# Substitutions in a helical minibinder against a Lactobacillaceae cell division protein

The starting design was a 67-residue minibinder that laid three helices against its target, a cell division protein from Lactobacillaceae.

Target sequence, possibly a single domain: MEIVRQGDLIWIDAEPHAGREQGGHNPQKGNIRRPMLVISTSQYYRNTGLIIGMPITHKKYSRIDILIPLEDPKSGINGSVITYQMQNFDFQARHGKIVGKVNHHFIQQILPIAVGAFGIDL

Starting binder: DEERRERIAERARPFFRFVLGDPEEAEAFERAFRRLLERADSDQLDRIDAKLEEFIEEARRGARRRQ

The predicted pose of the binder on its target:
């Protein structure tokens, strides 16, 4: 029912949740959740079950030319988009939840920068 | 290595169009990707090629699971 679209802001599991006997995780803790910006489309999601996106962090990094600030008061997500950490995740398997959306101009700004994920050291 | 850069770019184009819906966005992303390829030395081209293939293969697996 829920369709993920380009520009969506999501919460998603950073690590797979495992049963008590299978993981190194404390069984009394839930999965670690990370906010992400989705750059892939609903077409990609419908055909693959995947989304391509980039995590959002509050951490300060020395490479400020590739960390793009983002604030979304409605969802409460704020921080910097880590453009070089583009990731391809199974949305349902990672218990994704859509909580917001950025505007189209933000997507246009970030896409050329995100290409850098392919060229780590250029 | 111009032939090699072209082969990588040609393989990437349909994938970028598949991932990105808007033709203008896909074309802009493709242009930026081609500029990246132009700047890359041989080792960097290997890494770019491998990273691209990783994304494409993951998409293929996802598509198979959807069926």
């Amino acid at each position: 029912m829920e369709i993920v679209r380009q520009g969506d802001l999501i919460w998603i599991d950073a690590e797979p949740h495992a049963g008590r006997e299978q993981g190194g995780h404390n069984p009394q803790k839930g999965n670690i959740r990370r906010p992400m910006l989705v750059i892939s489309t609903s077409q990609y999601y419908r055909n693959t079950g995947l989304i391509i996106g980039m995590p959002i962090t509050h951490k300060k990094y020395s490479r400020i030319d590739i960390l793009i600030p983002l604030e979304d008061p409605k969802s409460g997500i704020n921080g910097s988009v880590i453009t070089y950490q583009m990731q391809n995740f199974d949305f349902q398997a990672r218990h994704g939840k859509i909580v917001g959306k950025v505007n189209h101009h933000f997507i246009q700004q970030i896409l050329p920068i995100a290409v850098g994920a392919f060229g780590i050291d250029l | 290595d111009e032939e090699r850069r072209e082969r990588i770019a040609e393989r990437a184009r349909p994938f970028f169009r598949f991932v990105l819906g808007d033709p203008e966005e896909a074309e802009a992303f493709e242009r930026a990707f081609r500029r990246l390829l132009e700047r890359a030395d041989s080792d960097q081209l290997d890494r770019i090629d491998a990273k691209l293939e990783e994304f494409i293969e993951e998409a293929r697996r996802g598509a198979r699971r959807r069926q």

On binder helix 1, Phe18 and Val19 lay against target Tyr44, and the Val19 backbone hydrogen-bonded to target Thr41. Helix 2 covered target Leu111, Val115 and Phe118, while helix 3 ran from Phe118 past Asn88 to Asn47 and Thr48. All structures and binding effects described here were computed, not measured.

Each variant was compared with its parent, the best design up to that point. All substitutions were in the binder.

## Helix 2 and the flanking contacts

Variant 1 combined p.Phe16Leu and p.Arg66Lys. Phe16 had touched target Phe118, and Arg66 had rested on target Asn47 and Thr48. Predicted binding was weaker. Lys66 kept those partners but Leu16 had no steady contact, suggesting that the smaller residue fell short of Phe118.

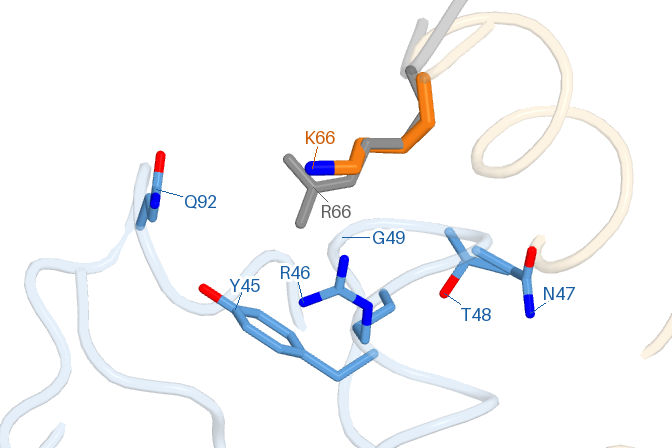
The site of p.Arg66Lys near target Asn47 and Thr48, with the old side chain gray, the new one orange and target residues blue. Dashes in these pictures mark polar contacts in a single prediction; the text goes by what most predictions agree on, which may be fewer bonds.

Variant 2 carried p.Glu25Ala, p.Lys51Arg and p.Ala59Leu. Glu25 had hydrogen-bonded to target Gln6 and His104, while Lys51 and Ala59 had touched target Phe118 and Tyr44, respectively. Predicted affinity decreased sharply, and no reliable placement emerged. Lost hydrogen bonds at position 25 or crowding at 59 may have contributed.

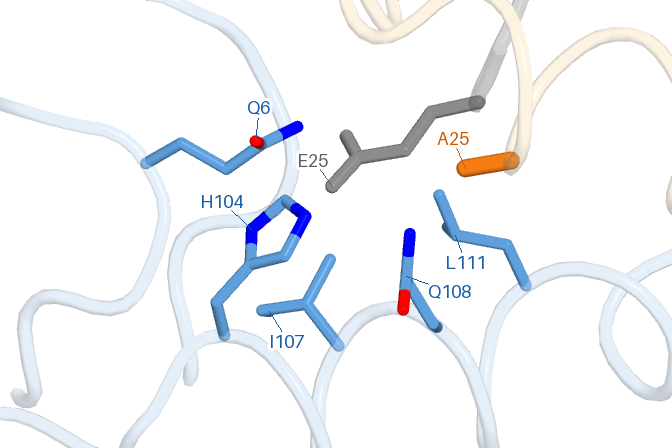
Position 25 in p.Glu25Ala, with target Gln6, His104 and Leu111.

Variant 3 introduced p.Glu25Gln alone, at the same glutamate, which also lay against target Leu111. This was predicted to boost binding, and the variant became the parent. Gln25 retained target Gln6 and Leu111 but left His104, and binder Phe55 gained contact with target Gln87. A neutral amide may have tolerated the nonpolar leucine better than a carboxylate did, while still hydrogen-bonding.

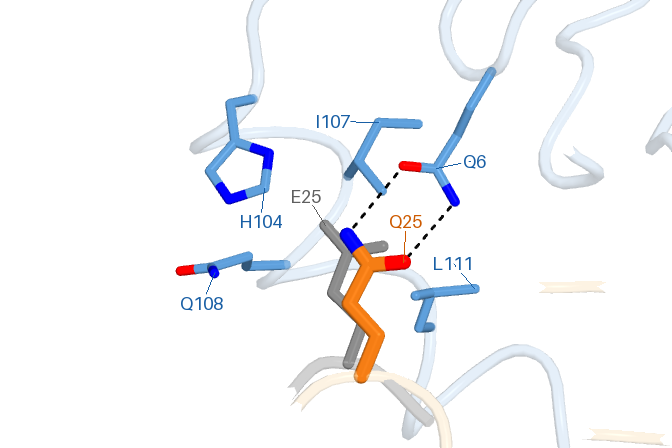
The p.Glu25Gln substitution beside target Gln6, His104 and Leu111.

Variant 4 joined p.Phe15Val, p.Leu36Ile and p.Leu52Glu. Phe15 had grazed target Tyr44 and Ile52, both leucines had contacted target Phe118, and Leu36 had also reached Gly119. A large predicted loss followed, with no dependable binding geometry. Charge beside Phe118 and reduced bulk at position 15 were both plausible causes.

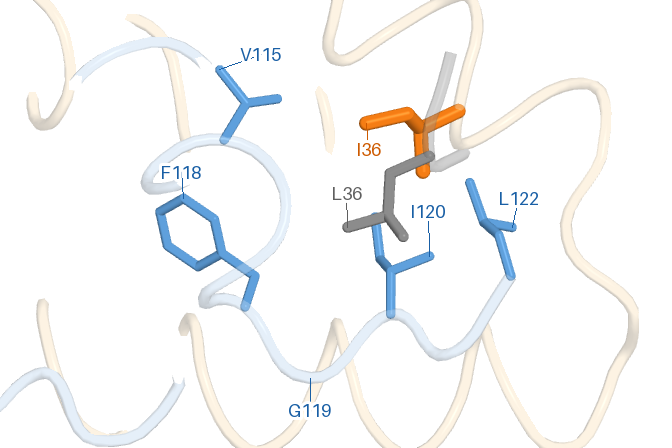
The p.Leu36Ile site with target Val115, Phe118 and Gly119.

Variant 5 replaced three alanines through p.Ala28Leu, p.Ala32Glu and p.Ala63Leu. Ala28 had lacked a steady partner, Ala32 had touched target Val115, and Ala63 had only brushed target Asn47 and Thr48. Predicted affinity increased, and all three were carried forward. Leu28 and Glu32 reached target Pro112, Glu32 kept Val115, and Leu63 settled against Asn47 and Thr48. Binder Arg47 also formed a salt bridge with target Asp121, and binder Phe18 a backbone hydrogen bond to target Gln43. The longer side chains probably filled gaps, though none could be credited individually.

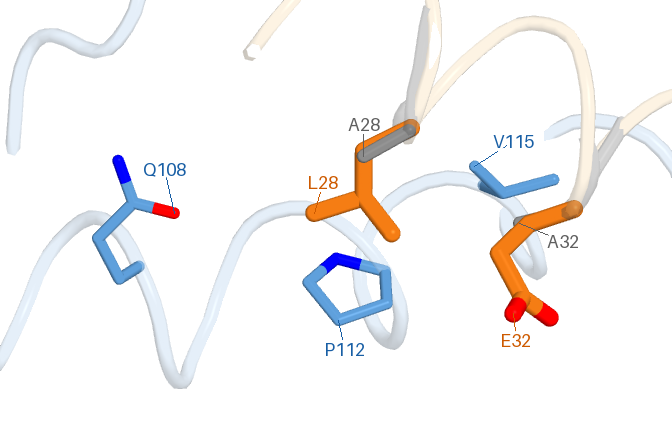
The p.Ala32Glu and p.Ala28Leu substitutions near target Gln108, Pro112 and Val115.

## The surface around target Tyr44 and Asn88

Variant 6 paired p.Phe55Met with p.Arg66Ile. Phe55 had spanned target Ile52, Met86, Gln87, Asn88 and Phe118, and Arg66 had lain on target Asn47 and Thr48. Predicted binding was much weaker. Met55 lost Gln87 and Asn88, including a backbone hydrogen bond, and Ile66 retained only Thr48. Neither replacement appeared to cover as much surface as the original.

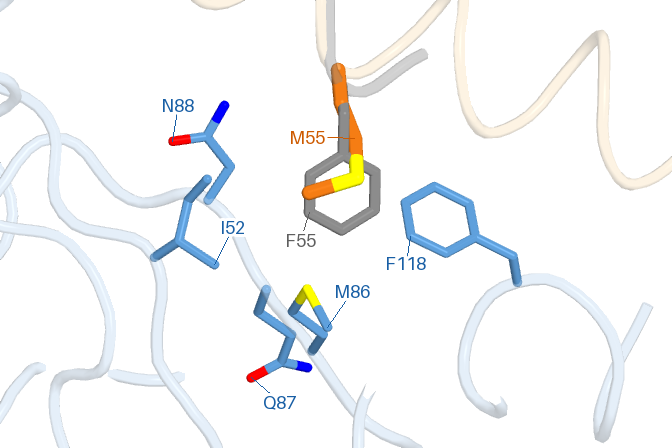
The p.Phe55Met site among target Ile52, Met86, Gln87, Asn88 and Phe118.

In variant 7, p.Phe15Leu replaced the ring that lightly touched target Tyr44 and Ile52. The substitution was predicted to diminish binding greatly. Leu15 made no steady contact, binder Phe55 lost its backbone hydrogen bond to target Asn88, and binder Ala59 left target Tyr44. The ring may have braced neighboring interface residues, since its own contacts hardly explained so large an effect.

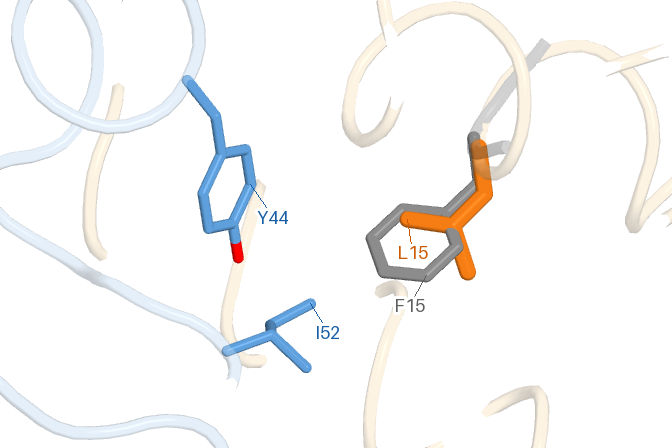
Position 15 in p.Phe15Leu, beside target Tyr44 and Ile52.

Variant 8 made p.Ala59Glu, where alanine had sat against target Tyr44. The result was a predicted loss. Glu59 still touched Tyr44, but the salt bridge to target Asp121 and backbone hydrogen bonds to target Gln43 and Asn88 disappeared. A larger, charged residue in this close approach may have shifted the whole binder.

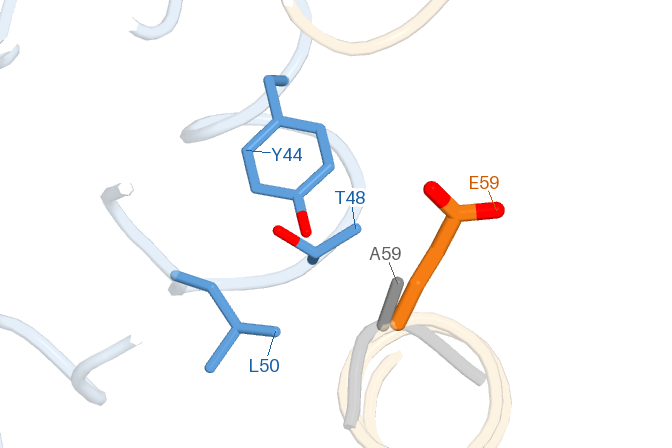
The p.Ala59Glu substitution with target Tyr44, Thr48 and Leu50.

Variant 9 contained p.Leu52Val and p.Glu58Gln. Leu52 had met target Phe118, and Glu58 had met target Leu50 and Asn88. Predicted affinity was essentially unchanged, so the parent was retained. Val52 preserved the nonpolar contact, while Gln58 gave up Leu50 and hydrogen-bonded to Asn88, possibly an even trade.

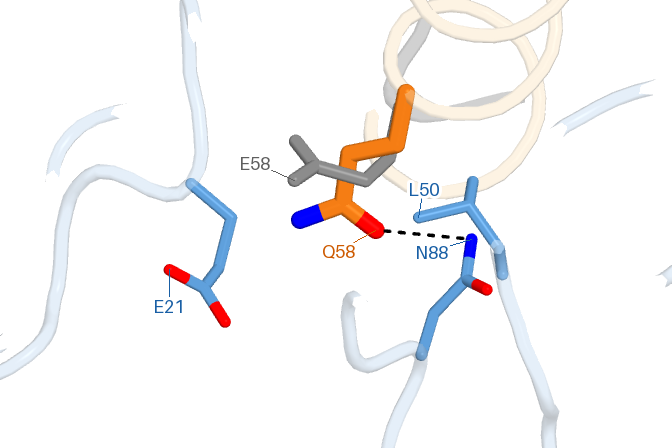
The p.Glu58Gln site near target Glu21, Leu50 and Asn88.

## Target Phe118 and the Asn47–Thr48 edge

Variant 10 combined p.Ile48Leu, at a contact with target Phe118, and p.Arg66Phe, at the contact with target Asn47 and Thr48. Predicted affinity decreased. The new residues kept those partners and added target Leu122 and Gly49, respectively, but binder Leu52 left Phe118 and binder Leu36 left target Gly119. Looser packing around Phe118 may have outweighed the peripheral additions.

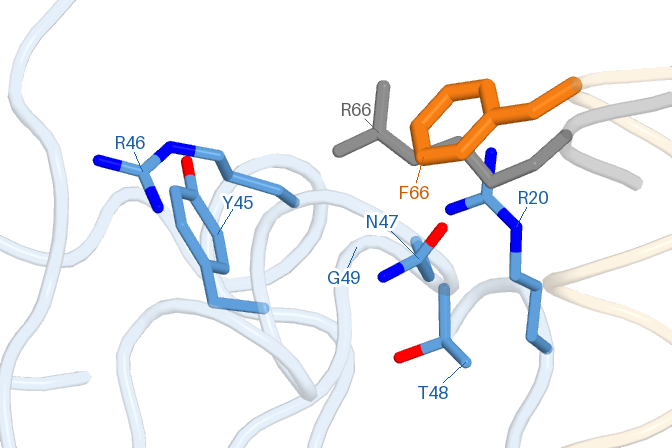
The p.Arg66Phe substitution beside target Asn47, Thr48 and Gly49.

Variant 11 carried p.Arg47Ile and p.Gly62Leu. Arg47 had paired with target Asp121, and Gly62 had skimmed target Asn47 and Thr48. Predicted binding was far weaker, and the binder could not be placed with confidence. Isoleucine could not form the salt bridge, and leucine may not have fitted where glycine had been.

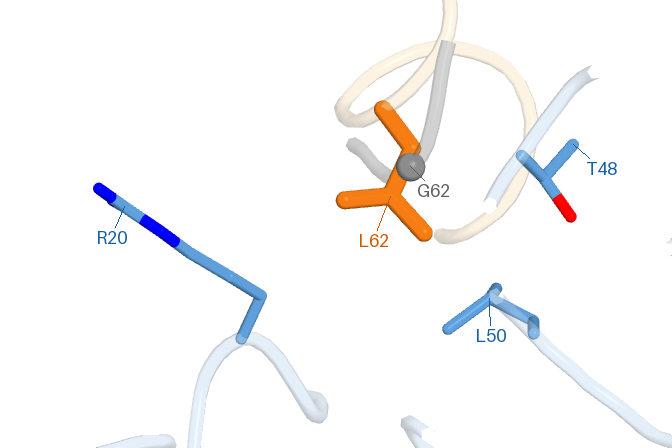
Position 62 in p.Gly62Leu, with target Arg20, Thr48 and Leu50.

In variant 12, p.Arg47Gln replaced the partner of target Asp121, and p.Leu52Arg altered a contact with target Phe118. Together they were predicted to diminish binding severely, leaving the arrangement of the complex uncertain. Removing an ion pair or introducing charge into nonpolar packing could each have been responsible.

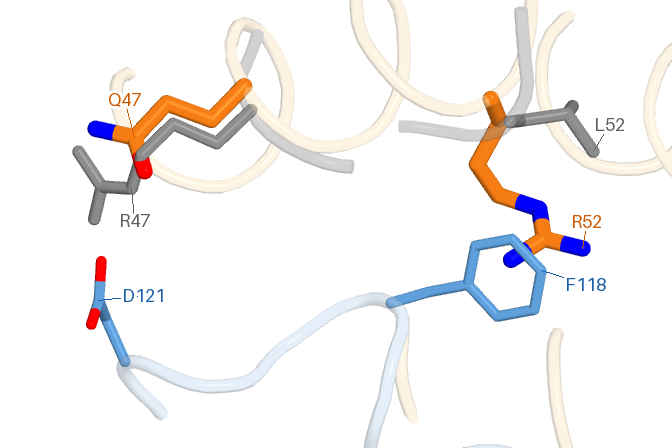
The p.Arg47Gln and p.Leu52Arg substitutions near target Phe118 and Asp121, with the variant overlaid on the parent's pose.

Variant 13 tested p.Lys51Arg alone, where lysine had lain along target Phe118. Predicted binding was about the same, and the substitution was not kept. Arg51 maintained that contact and hydrogen-bonded to the backbone of target Met86. Either long, basic residue seemed adequate, which pointed to the other substitutions as likelier causes of the loss in variant 2.

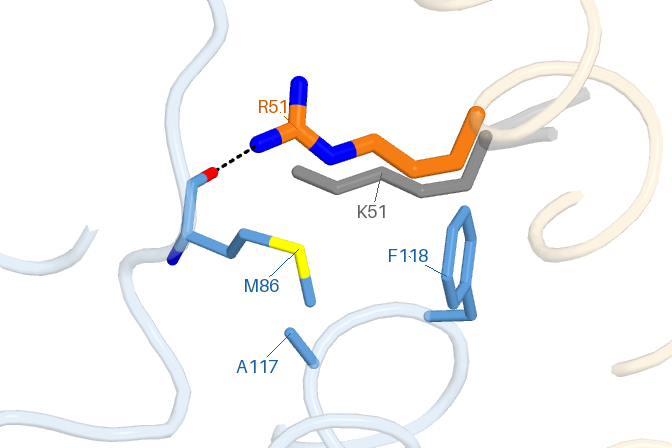
The p.Lys51Arg site with target Met86, Ala117 and Phe118.

Variant 14 introduced p.Phe18Gln and p.Ile48Gln. Phe18 had covered target Gln43, Tyr44, Asn47 and Thr48, and Ile48 had contacted target Phe118. Predicted affinity fell steeply, and no trustworthy pose was obtained. Polar amides were probably poor replacements for hydrophobic groups beside the target's aromatic rings, although the two sites were not tested separately.

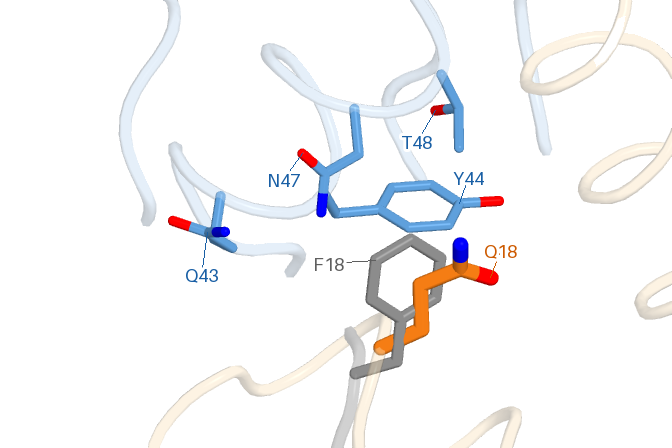
The p.Phe18Gln substitution among target Gln43, Tyr44, Asn47 and Thr48.

## The neighborhood of target Leu111

Variant 15 paired p.Leu20Phe with p.Arg66Ser. Leu20 had been in marginal contact with target Gln6, Ile39, Thr41 and Leu111, and Arg66 had rested on target Asn47 and Thr48. Predicted binding was weaker. Phe20 engaged Ile39 and Leu111, and Ser66 exchanged packing for a hydrogen bond to the Asn47 backbone. The salt bridge to target Asp121 and binder Phe55's bond to target Asn88 were lost, suggesting that the new local contacts came at a cost elsewhere.

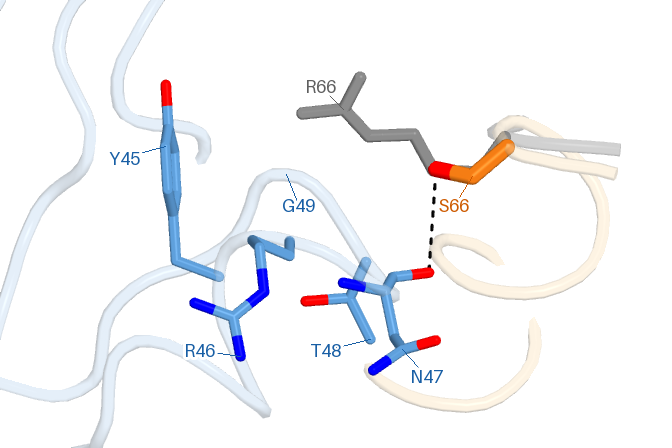
The p.Arg66Ser site near target Arg46, Asn47 and Thr48.

Variant 16 comprised p.Phe29Met and p.Glu54Arg. Phe29 had contacted target Leu111, Ala114, Val115 and Phe118, whereas Glu54 had no steady partner. A predicted gain made this the new parent. Met29 lay on Leu111, Pro112 and Val115, and Arg54 remained unengaged. Binder Leu20 met target Leu111, and binder Leu36 and Arg39 reached target Gly116, while binder Phe16 and Leu28 lost their contacts. Flexible methionine may have let helix 2 reseat, though a charge effect from Arg54 could not be excluded.

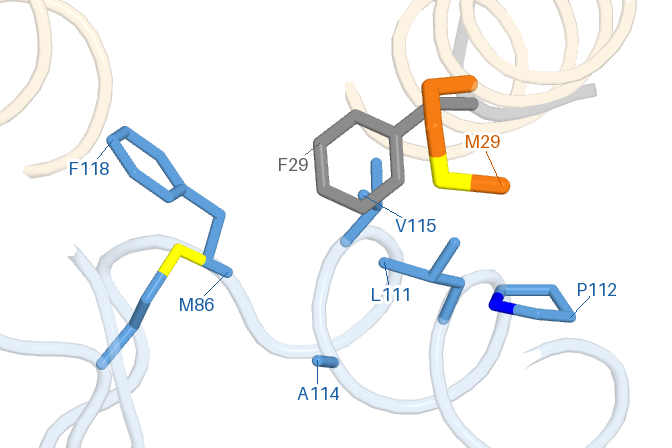
The p.Phe29Met substitution with target Leu111, Pro112, Ala114, Val115 and Phe118.

Variant 17 combined p.Leu20Ile, at the contact with target Leu111, and p.Leu63Phe, at the contact with target Asn47 and Thr48. The pair was predicted to diminish binding. Ile20 moved to target Ile39, Ser40 and Ile52, while Phe63 kept the leucine's partners. Binder Phe18 lost target Tyr44 and Asn47, and its backbone bond switched from target Gln43 to Thr41. Either substitution might have displaced helix 1.

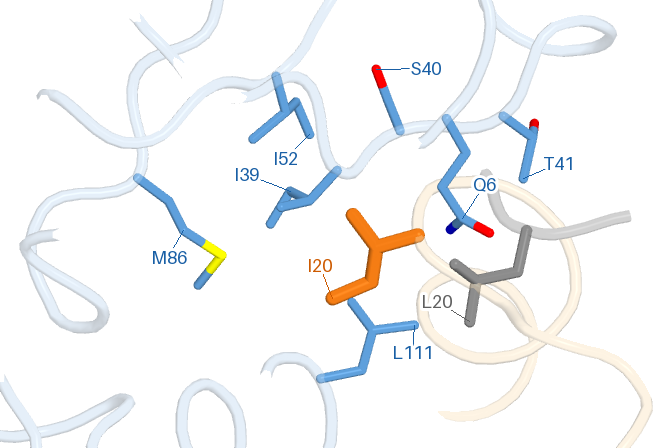
Position 20 in p.Leu20Ile, with target Ile39, Ser40, Ile52 and Leu111.

## The resulting complex

Variant 16 was the best design overall, with a confidently modelled interface and much stronger predicted binding than the starting design. It carried p.Glu25Gln, p.Ala28Leu, p.Phe29Met, p.Ala32Glu, p.Glu54Arg and p.Ala63Leu.

Final binder: DEERRERIAERARPFFRFVLGDPEQAELMEREFRRLLERADSDQLDRIDAKLERFIEEARRGLRRRQ

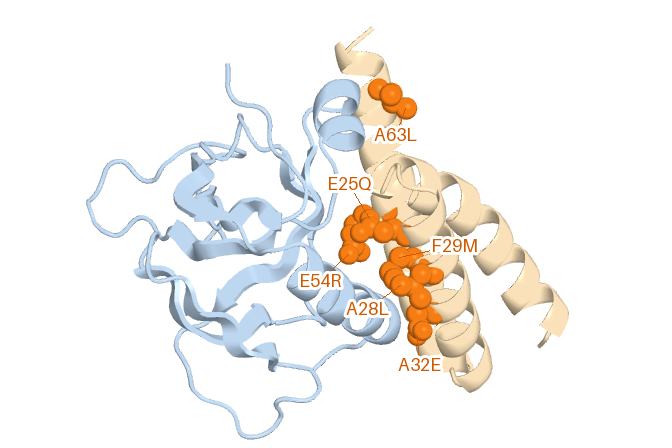
The whole final complex, with the target pale blue, the binder pale orange and side chains that differ from the start as orange spheres.

## What the target wanted from a binder

The predictions favored nonpolar cover for two target surfaces. Around target Tyr44 and Ile52, this came from binder Phe15, Phe18, Val19 and Phe55, with a small alanine at 59 and backbone hydrogen bonding to target Thr41. Around target Phe118, it came from binder Phe33, Leu36, Ile48 and Leu52, with lysine or arginine alongside at 51.

Along target Leu111, Pro112 and Val115, the predictions favored neutral glutamine at binder position 25 and, as parts of combined variants, methionine at 29 and a longer side chain at 32. Binder Leu63 and Arg66 covered target Asn47 and Thr48.

The clearest substitutions to avoid were leucine at binder position 15 and glutamate at 59, each predicted to weaken binding on its own. Combined variants also argued, less directly, against polar or charged residues at 18, 48 and 52, bulk at 62, and replacing Arg47, Phe55 or Arg66. Added contacts often brought no predicted gain, particularly when established ones were lost elsewhere.